# Fitting a minibinder to a histidine kinase-like ATPase domain

A surface that mixes charged and oily side chains poses a double problem: a binder must cover the hydrocarbon without leaving charges cut off from both water and a partner. The target here, a histidine kinase-like ATPase domain protein from an unclassified Synechococcus, presents such a surface, largely on helices.

Target sequence: MDNTINKQKPEKYEAPASMEFWDNFTDFATDQIKHSPLDESRAYKLRLAYEELISNIIRYANNATDQEGDFARLEVSLSIKTIDSKPWLILQTKDNGVQFNPNFYNRSPIDTEQPVAERQIGGLGIFLIEQSVDKATYEWRDNKNVYQLKMSC

Starting 68-residue minibinder: PTEAELRAMGAAFFEEALAKAETQLQKALIDLAYVMFRAEMDEEGLTNRQMESIVGRHKRALDVILEV

Predicted starting complex, target first:
């Protein structure tokens, strides 16, 4: 299909990375995923992965900042891209907070021989993201954390 | 729903998940998720809608954990 006139631009939303904007971030994703081509089960899982990701970003983005008014900024966007002749839904976040590499697919979320620890708690959210989407990626670029949650359509 | 009702809904979801869990990994993940749920619900200044969102997210998390 060569009709570029109707090509959709990515939808996006940007706000401070704080709980004050949690409902706005959640409403944005719920609406975008609802209108995506994903079936209900995969949409349900993508919504979980998104919420875990945003929760981690809000928790960690401002560790080095001193005031609530100096929050890092978080941008969320959702688009459909063709990769290897297949459509993929890409949910991307960018934040200018403290660098945080989740090391997707390279760690265990829990050590059953040890008590619960703060790092294991943070690792649960990352584990749930990994279990919920087809692919999760991380890049540190232009002094921003860039995360992508990818679902084949 | 009231705050008390939302807390009770969440607790019930965790009880259901533990009853359904088949592996020690699932049980350990549910226990860890419960620690997170309690900590999140105990944060100050939450709106009713934010509490509802926390309960819903943890329900979704439990559904995923049970597939692990």
């Amino acid at each position: 299909m060569d009709n570029t006139i109707n090509k959709q631009k990515p939808e996006k939303y940007e706000a401070p990375a704080s709980m004050e904007f949690w409902d706005n971030f959640t409403d944005f994703a719920t609406d975008q995923i609802k209108h995506s081509p994903l079936d209900e089960s995969r949409a349900y899982k993508l919504r979980l992965a998104y919420e875990e990701l945003i929760s981690n970003i809000i928790r960690y983005a401002n560790n080095a900042t001193d005031q609530e008014g100096d929050f890092a900024r978080l941008e969320v966007s959702l688009s459909i891209k063709t990769i290897d002749s297949k459509p993929w839904l890409i949910l991307q976040t960018k934040d200018n907070g403290v660098q945080f590499n989740p090391n997707f697919y390279n760690r265990s979320p829990i050590d059953t021989e040890q008590p619960v620890a703060e790092r294991q708690i943070g690792g649960l959210g990352i584990f749930l993201i990994e279990q919920s989407v087809d692919k999760a990626t991380y890049e540190w670029r232009d002094n921003k954390n860039v995360y992508q949650l990818k679902m084949s359509c | 729903p009231t705050e008390a009702e939302l807390r009770a809904m969440g607790a019930a979801f965790f009880e259901e998940a533990l009853a359904k869990a088949e592996t020690q990994l699932q049980k350990a993940l549910i226990d860890l998720a419960y620690v997170m749920f309690r900590a999140e619900m105990d944060e100050e200044g939450l709106t009713n809608r934010q509490m509802e969102s926390i309960v819903g997210r943890h329900k979704r998390a439990l559904d995923v954990i049970l597939e692990v």

All structures and outcomes are computed predictions, with nothing measured in a laboratory. Each variant is made from, and compared with, the best design so far, called the reference. Residues belong to the binder unless marked as the target's.

## His58→Phe

His58, on helix 3, has no steady contact with the target. The variant ranks better and becomes the reference. Phe58 has none either, so the contacts do not explain the gain.

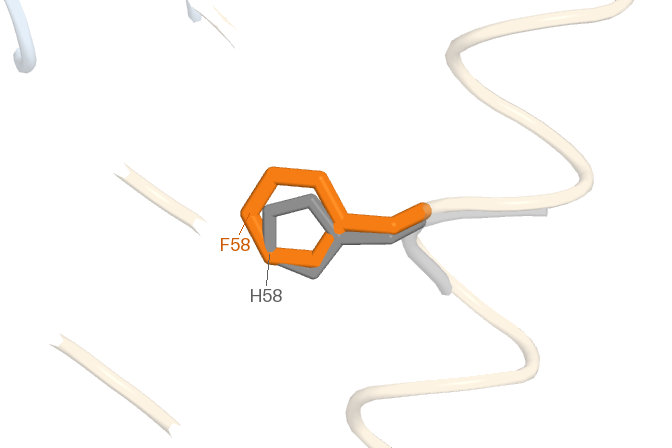
His58→Phe, with the old side chain gray and the new one orange; target residues, blue in close-ups, are too distant to appear. These views use one predicted model apiece and draw its polar contacts as dashes; the discussion ignores those that don't recur across predictions.

## Ala61→Ser

Ala61, on helix 3, rests against target Leu48. Serine is predicted to weaken binding and is dropped. It trades that contact for a hydrogen bond to target Glu52, which may not repay the cost of stripping water from a hydroxyl.

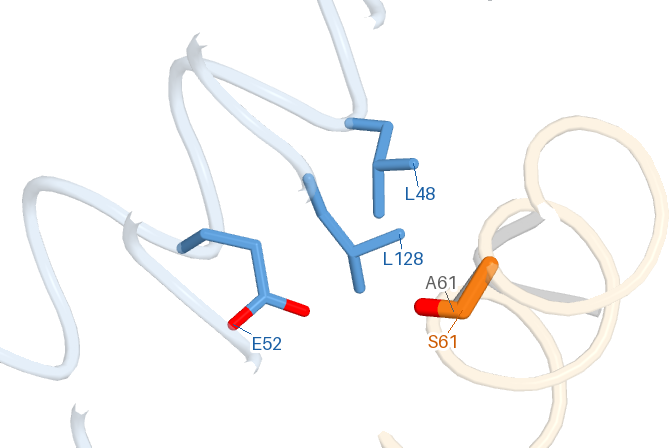
Ala61→Ser with target Leu48, Glu52 and Leu128.

## Ala28→Asp

Ala28, on helix 2, grazes target Ile110. The ranking hardly moves, and the reference stands. Aspartate is equally peripheral, probably leaving its charge in water.

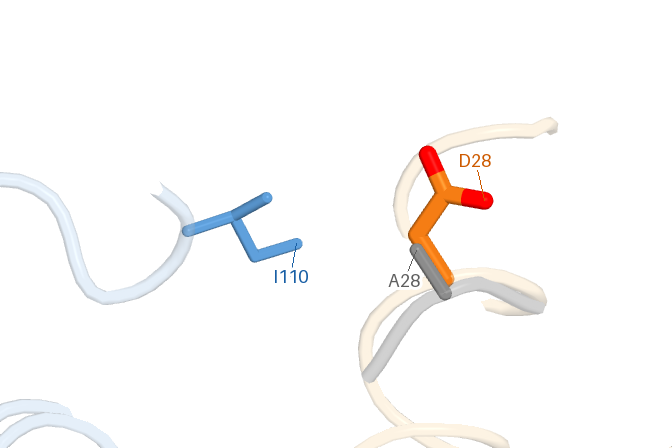
Ala28→Asp with target Ile110.

## Val68→Trp

Val68, in the terminal loop, leans on target Phe127. This swap is expected to hurt greatly and is discarded. Tryptophan touches target Phe127 and Gln131, so the contacts give no clear reason, though its bulk may fit poorly.

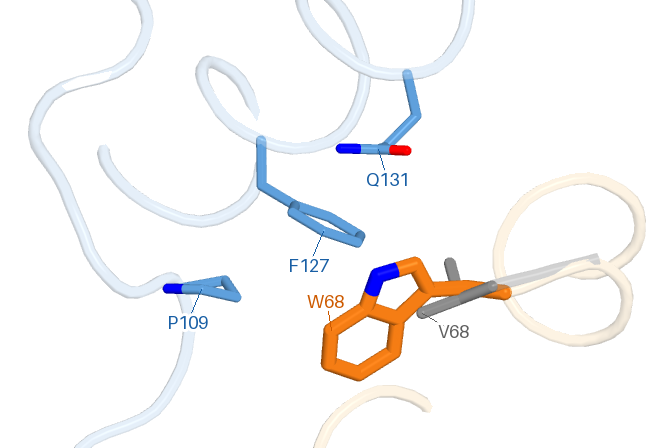
Val68→Trp with target Pro109, Phe127 and Gln131.

## Met36→Phe and Arg60→Trp

Met36, on helix 2, touches target Leu124. Arg60, on helix 3, lies along target Tyr44, Arg47 and Leu48 and forms a salt bridge with target Glu51. The pair ranks far worse and is not kept.

Both rings preserve the packing, but the salt bridge disappears, as do hydrogen bonds from Ser53 to target Trp22 and from Asp63 to target Tyr44. These polar losses are a plausible cause, although neither swap is isolated.

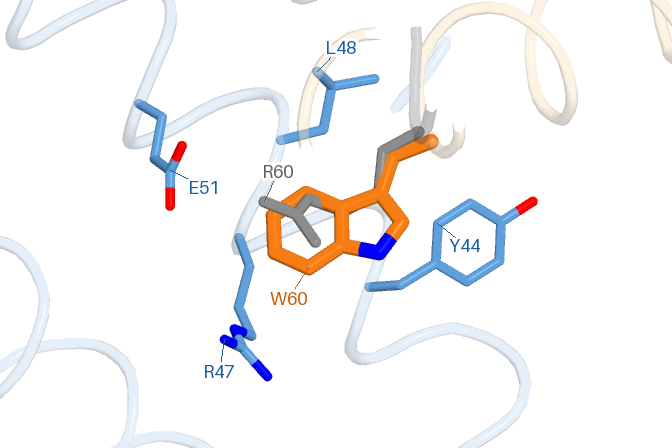
Arg60→Trp with target Tyr44, Arg47, Leu48 and Glu51.

## Arg49→Lys and Ile65→Ala

On helix 3, Arg49 forms salt bridges with target Asp23 and Asp27, while Ile65 meets target Leu128. Together the swaps are predicted to destabilize the complex severely, so both are dropped. Lysine still touches target Asp23 but loses the bridges, and alanine has no steady partner. Either loss could be responsible.

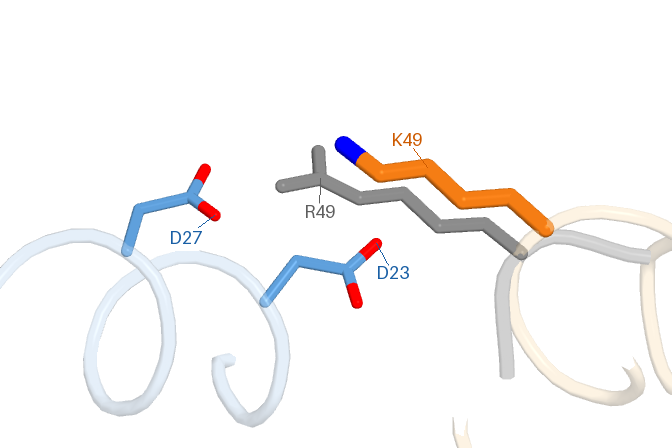
Arg49→Lys with target Asp23 and Asp27.

## Arg57→Tyr and Ala61→Leu

Arg57, on helix 3, lies against target Glu51 and pairs with target Glu52; Ala61 touches target Leu48. Ranking far worse, this variant is set aside. The binder cannot be placed reliably, so its new contacts are unknown. Lost charge pairing and crowding are both possible.

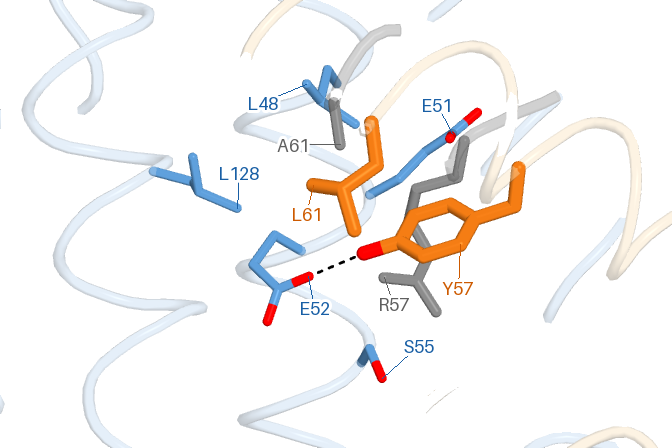
Arg57→Tyr and Ala61→Leu with target Leu48, Glu51 and Glu52.

## Leu29→Phe and Ser53→Val

Leu29, on helix 2, nestles against target Pro109, Ile110 and Phe127. Ser53, on helix 3, hydrogen-bonds to target Trp22. The combination is predicted to weaken binding sharply and is rejected.

Phenylalanine exchanges target Pro109 for Leu124, valine touches the tryptophan without a hydrogen bond, and Ala61 leaves target Leu48. A shifted fit or the missing hydroxyl may be to blame.

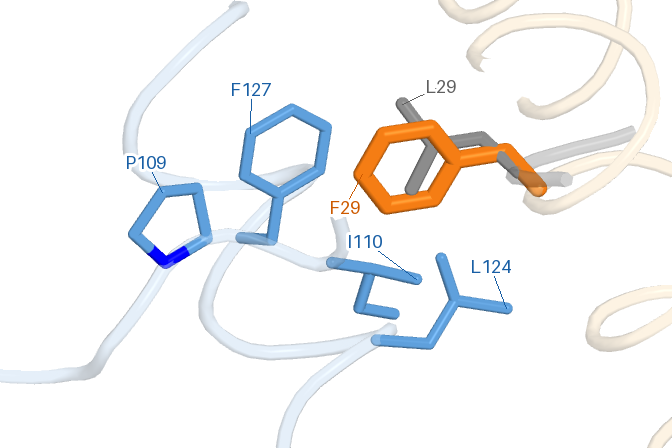
Leu29→Phe with target Pro109, Ile110, Leu124 and Phe127.

## Ala61→Tyr and Glu67→Trp

Ala61 contacts target Leu48, and Glu67, late in helix 3, forms a salt bridge with target Lys45. These swaps are expected to hurt badly, and neither is retained.

Tyrosine hydrogen-bonds to target Glu52 and reaches target Leu124, Gly125 and Leu128; tryptophan covers target Tyr44, Lys45 and Leu48. The salt bridge and Ser53's hydrogen bond are lost, suggesting that added bulk cannot replace well-matched polar pairs here.

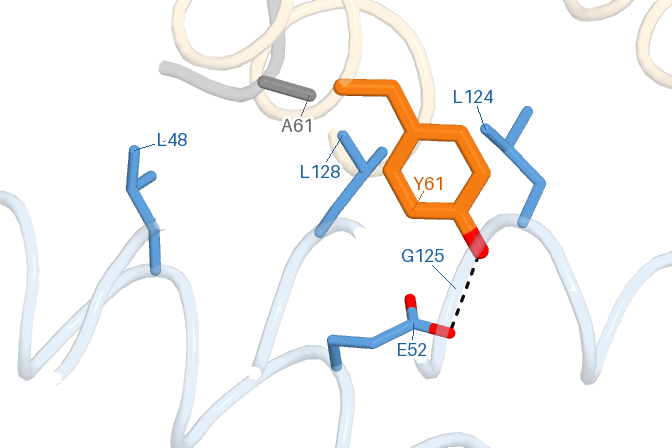
Ala61→Tyr with target Leu48, Glu52, Leu124 and Leu128.

## Ala61→Gln

The methyl against target Leu48 now gives way to a longer amide side chain. The variant ranks worse, so alanine stays. Glutamine keeps that contact, reaches target Leu128 and hydrogen-bonds to target Glu52, but Val64 and Ile65 lose target Leu128. Position 61 seems to suit something both small and nonpolar.

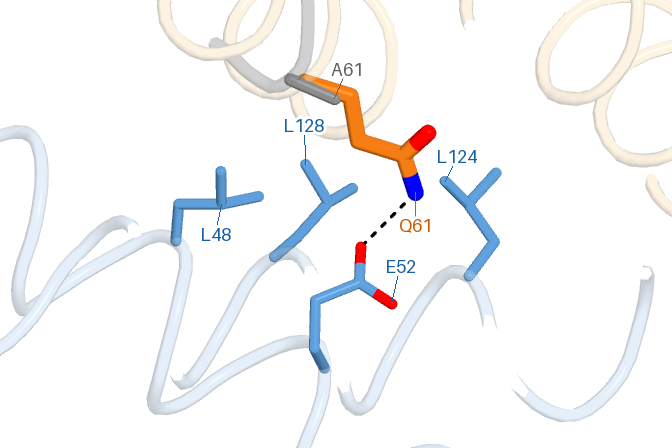
Ala61→Gln with target Leu48, Glu52 and Leu128.

## Arg60→Leu

Arg60 pairs with target Glu51 while sitting near the like charge of target Arg47. Leucine is predicted to destabilize the complex greatly and is dropped. It still touches target Tyr44 and Leu48, but the salt bridge and the Ser53 and Asp63 hydrogen bonds vanish. Arginine's interactions apparently outweigh any repulsion.

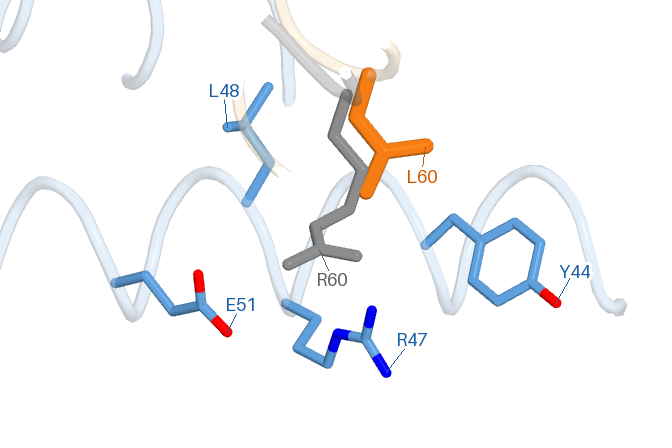
Arg60→Leu with target Tyr44, Arg47, Leu48 and Glu51.

## Lys59→Arg and Arg60→Val

Lys59, on helix 3, only brushes target Tyr44, whereas Arg60 bridges to target Glu51. The pair ranks worse, leaving the reference unchanged.

Arg59 finds no steady target partner, valine meets target Tyr44, Lys45 and Leu48, and the Ser53 and Asp63 hydrogen bonds go again. Arg57 takes over the bridge to target Glu51, which may explain why the penalty is smaller than with leucine.

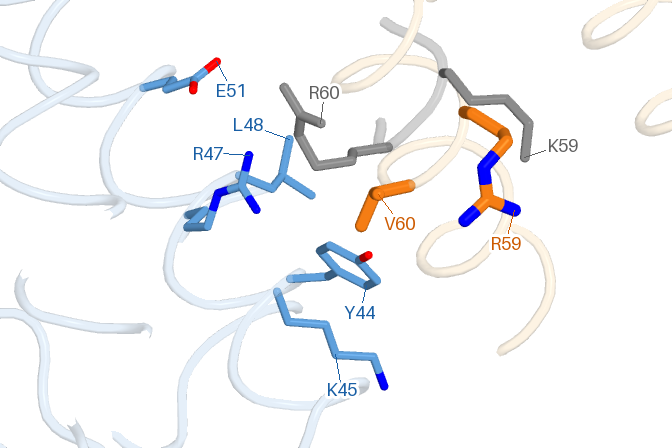
Lys59→Arg and Arg60→Val with target Tyr44, Lys45, Leu48 and Glu51.

## Arg60→Leu and Glu67→Asp

Arg60 and Glu67 pair with target Glu51 and Lys45, respectively. Binding is predicted to weaken greatly, and the variant is discarded. Leucine touches target Tyr44 and Leu48, while aspartate, perhaps too short, holds nothing steadily. Since Arg60→Leu is already costly alone, aspartate's share is uncertain.

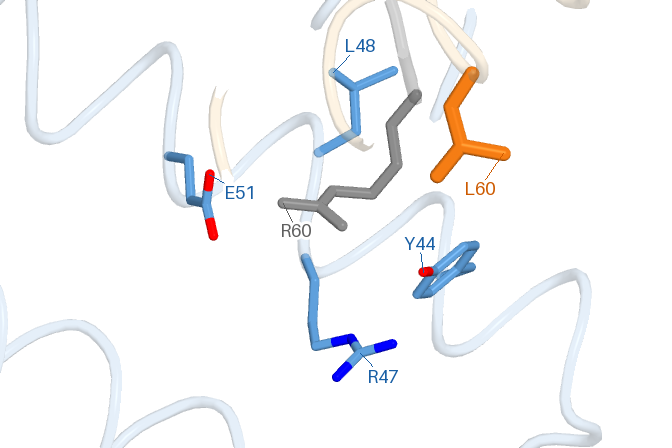
Arg60→Leu in the double swap, with target Tyr44, Leu48 and Glu51.

## Ala33→Ser

Ala33, on helix 2, scarcely reaches target Leu124. The swap is expected to make little difference and is not adopted. Serine remains marginal, and contacts gained and lost elsewhere may offset one another.

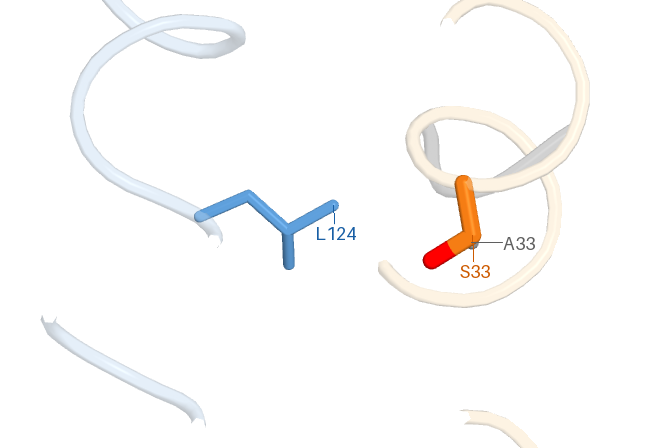
Ala33→Ser with target Leu124.

## Met36→Arg and Val55→His

Met36 lies against target Leu124; Val55, on helix 3, has no steady target contact. The pair is predicted to stabilize the complex and becomes the reference.

Arginine runs along target Ile121 and Leu124 and forms a salt bridge with target Glu52, while histidine stays off the interface. Arginine's hydrocarbon stem and charged tip make it the likelier contributor, but neither swap is tested alone.

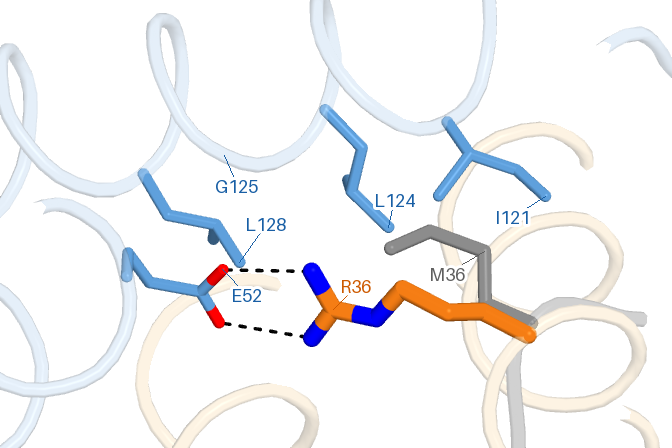
Met36→Arg with target Glu52, Ile121 and Leu124.

## Ala61→Leu and Glu67→Met

In the new reference, Ala61 still touches target Leu48 and Glu67 still pairs with target Lys45. This variant ranks far worse and is dropped. Leucine adds target Leu128, but Leu32 and Arg36 lose target Leu124, and methionine merely skims the lysine. Crowding, the lost salt bridge or both may be responsible.

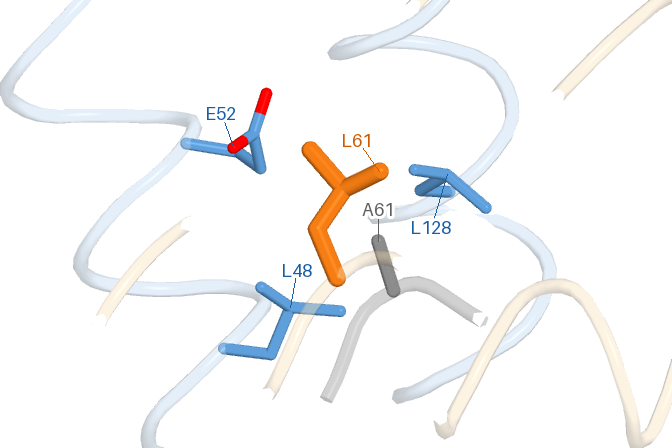
Ala61→Leu with target Leu48, Glu52 and Leu128.

## The final design: Met36→Arg, Val55→His and His58→Phe

The best design carries these three swaps and ranks far better than the start, with a confidently predicted interface.

Final sequence: PTEAELRAMGAAFFEEALAKAETQLQKALIDLAYVRFRAEMDEEGLTNRQMESIHGRFKRALDVILEV

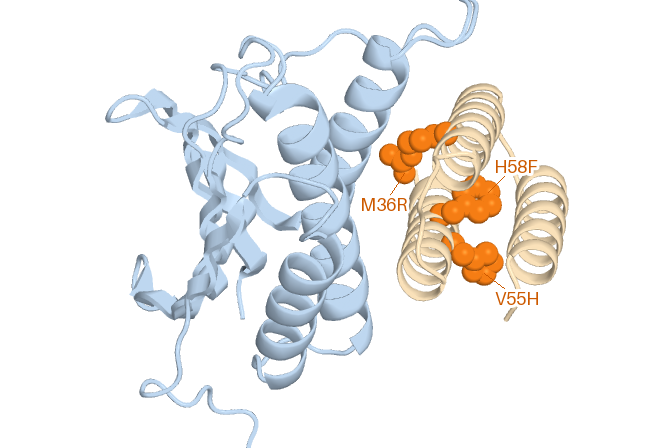
The final complex, with the target pale blue, the binder pale orange and the changed side chains as orange spheres.

## What this target wants from a binder

The predictions favor nonpolar packing combined with matched charges. Leu29, Leu32, Val64, Ile65 and Val68 supply aliphatic side chains for the surface formed by target Leu48, Leu124, Phe127 and Leu128, and position 61 does best as alanine.

Long charged side chains make the salt bridges: Arg36 and Arg57 to target Glu52, Arg49 to target Asp27, Arg60 to target Glu51, and Glu67 to target Lys45. Among these, only Arg60 is tested by a single swap. Ser53 and Asp63 add hydrogen bonds to target Trp22 and Tyr44, while positions 28 and 33 tolerate the small polar residues tried.

The predictions argue against replacing Arg60 with a hydrophobic residue, making position 61 larger or polar, and placing tryptophan at position 68. An added contact should be weighed against whatever it displaces elsewhere.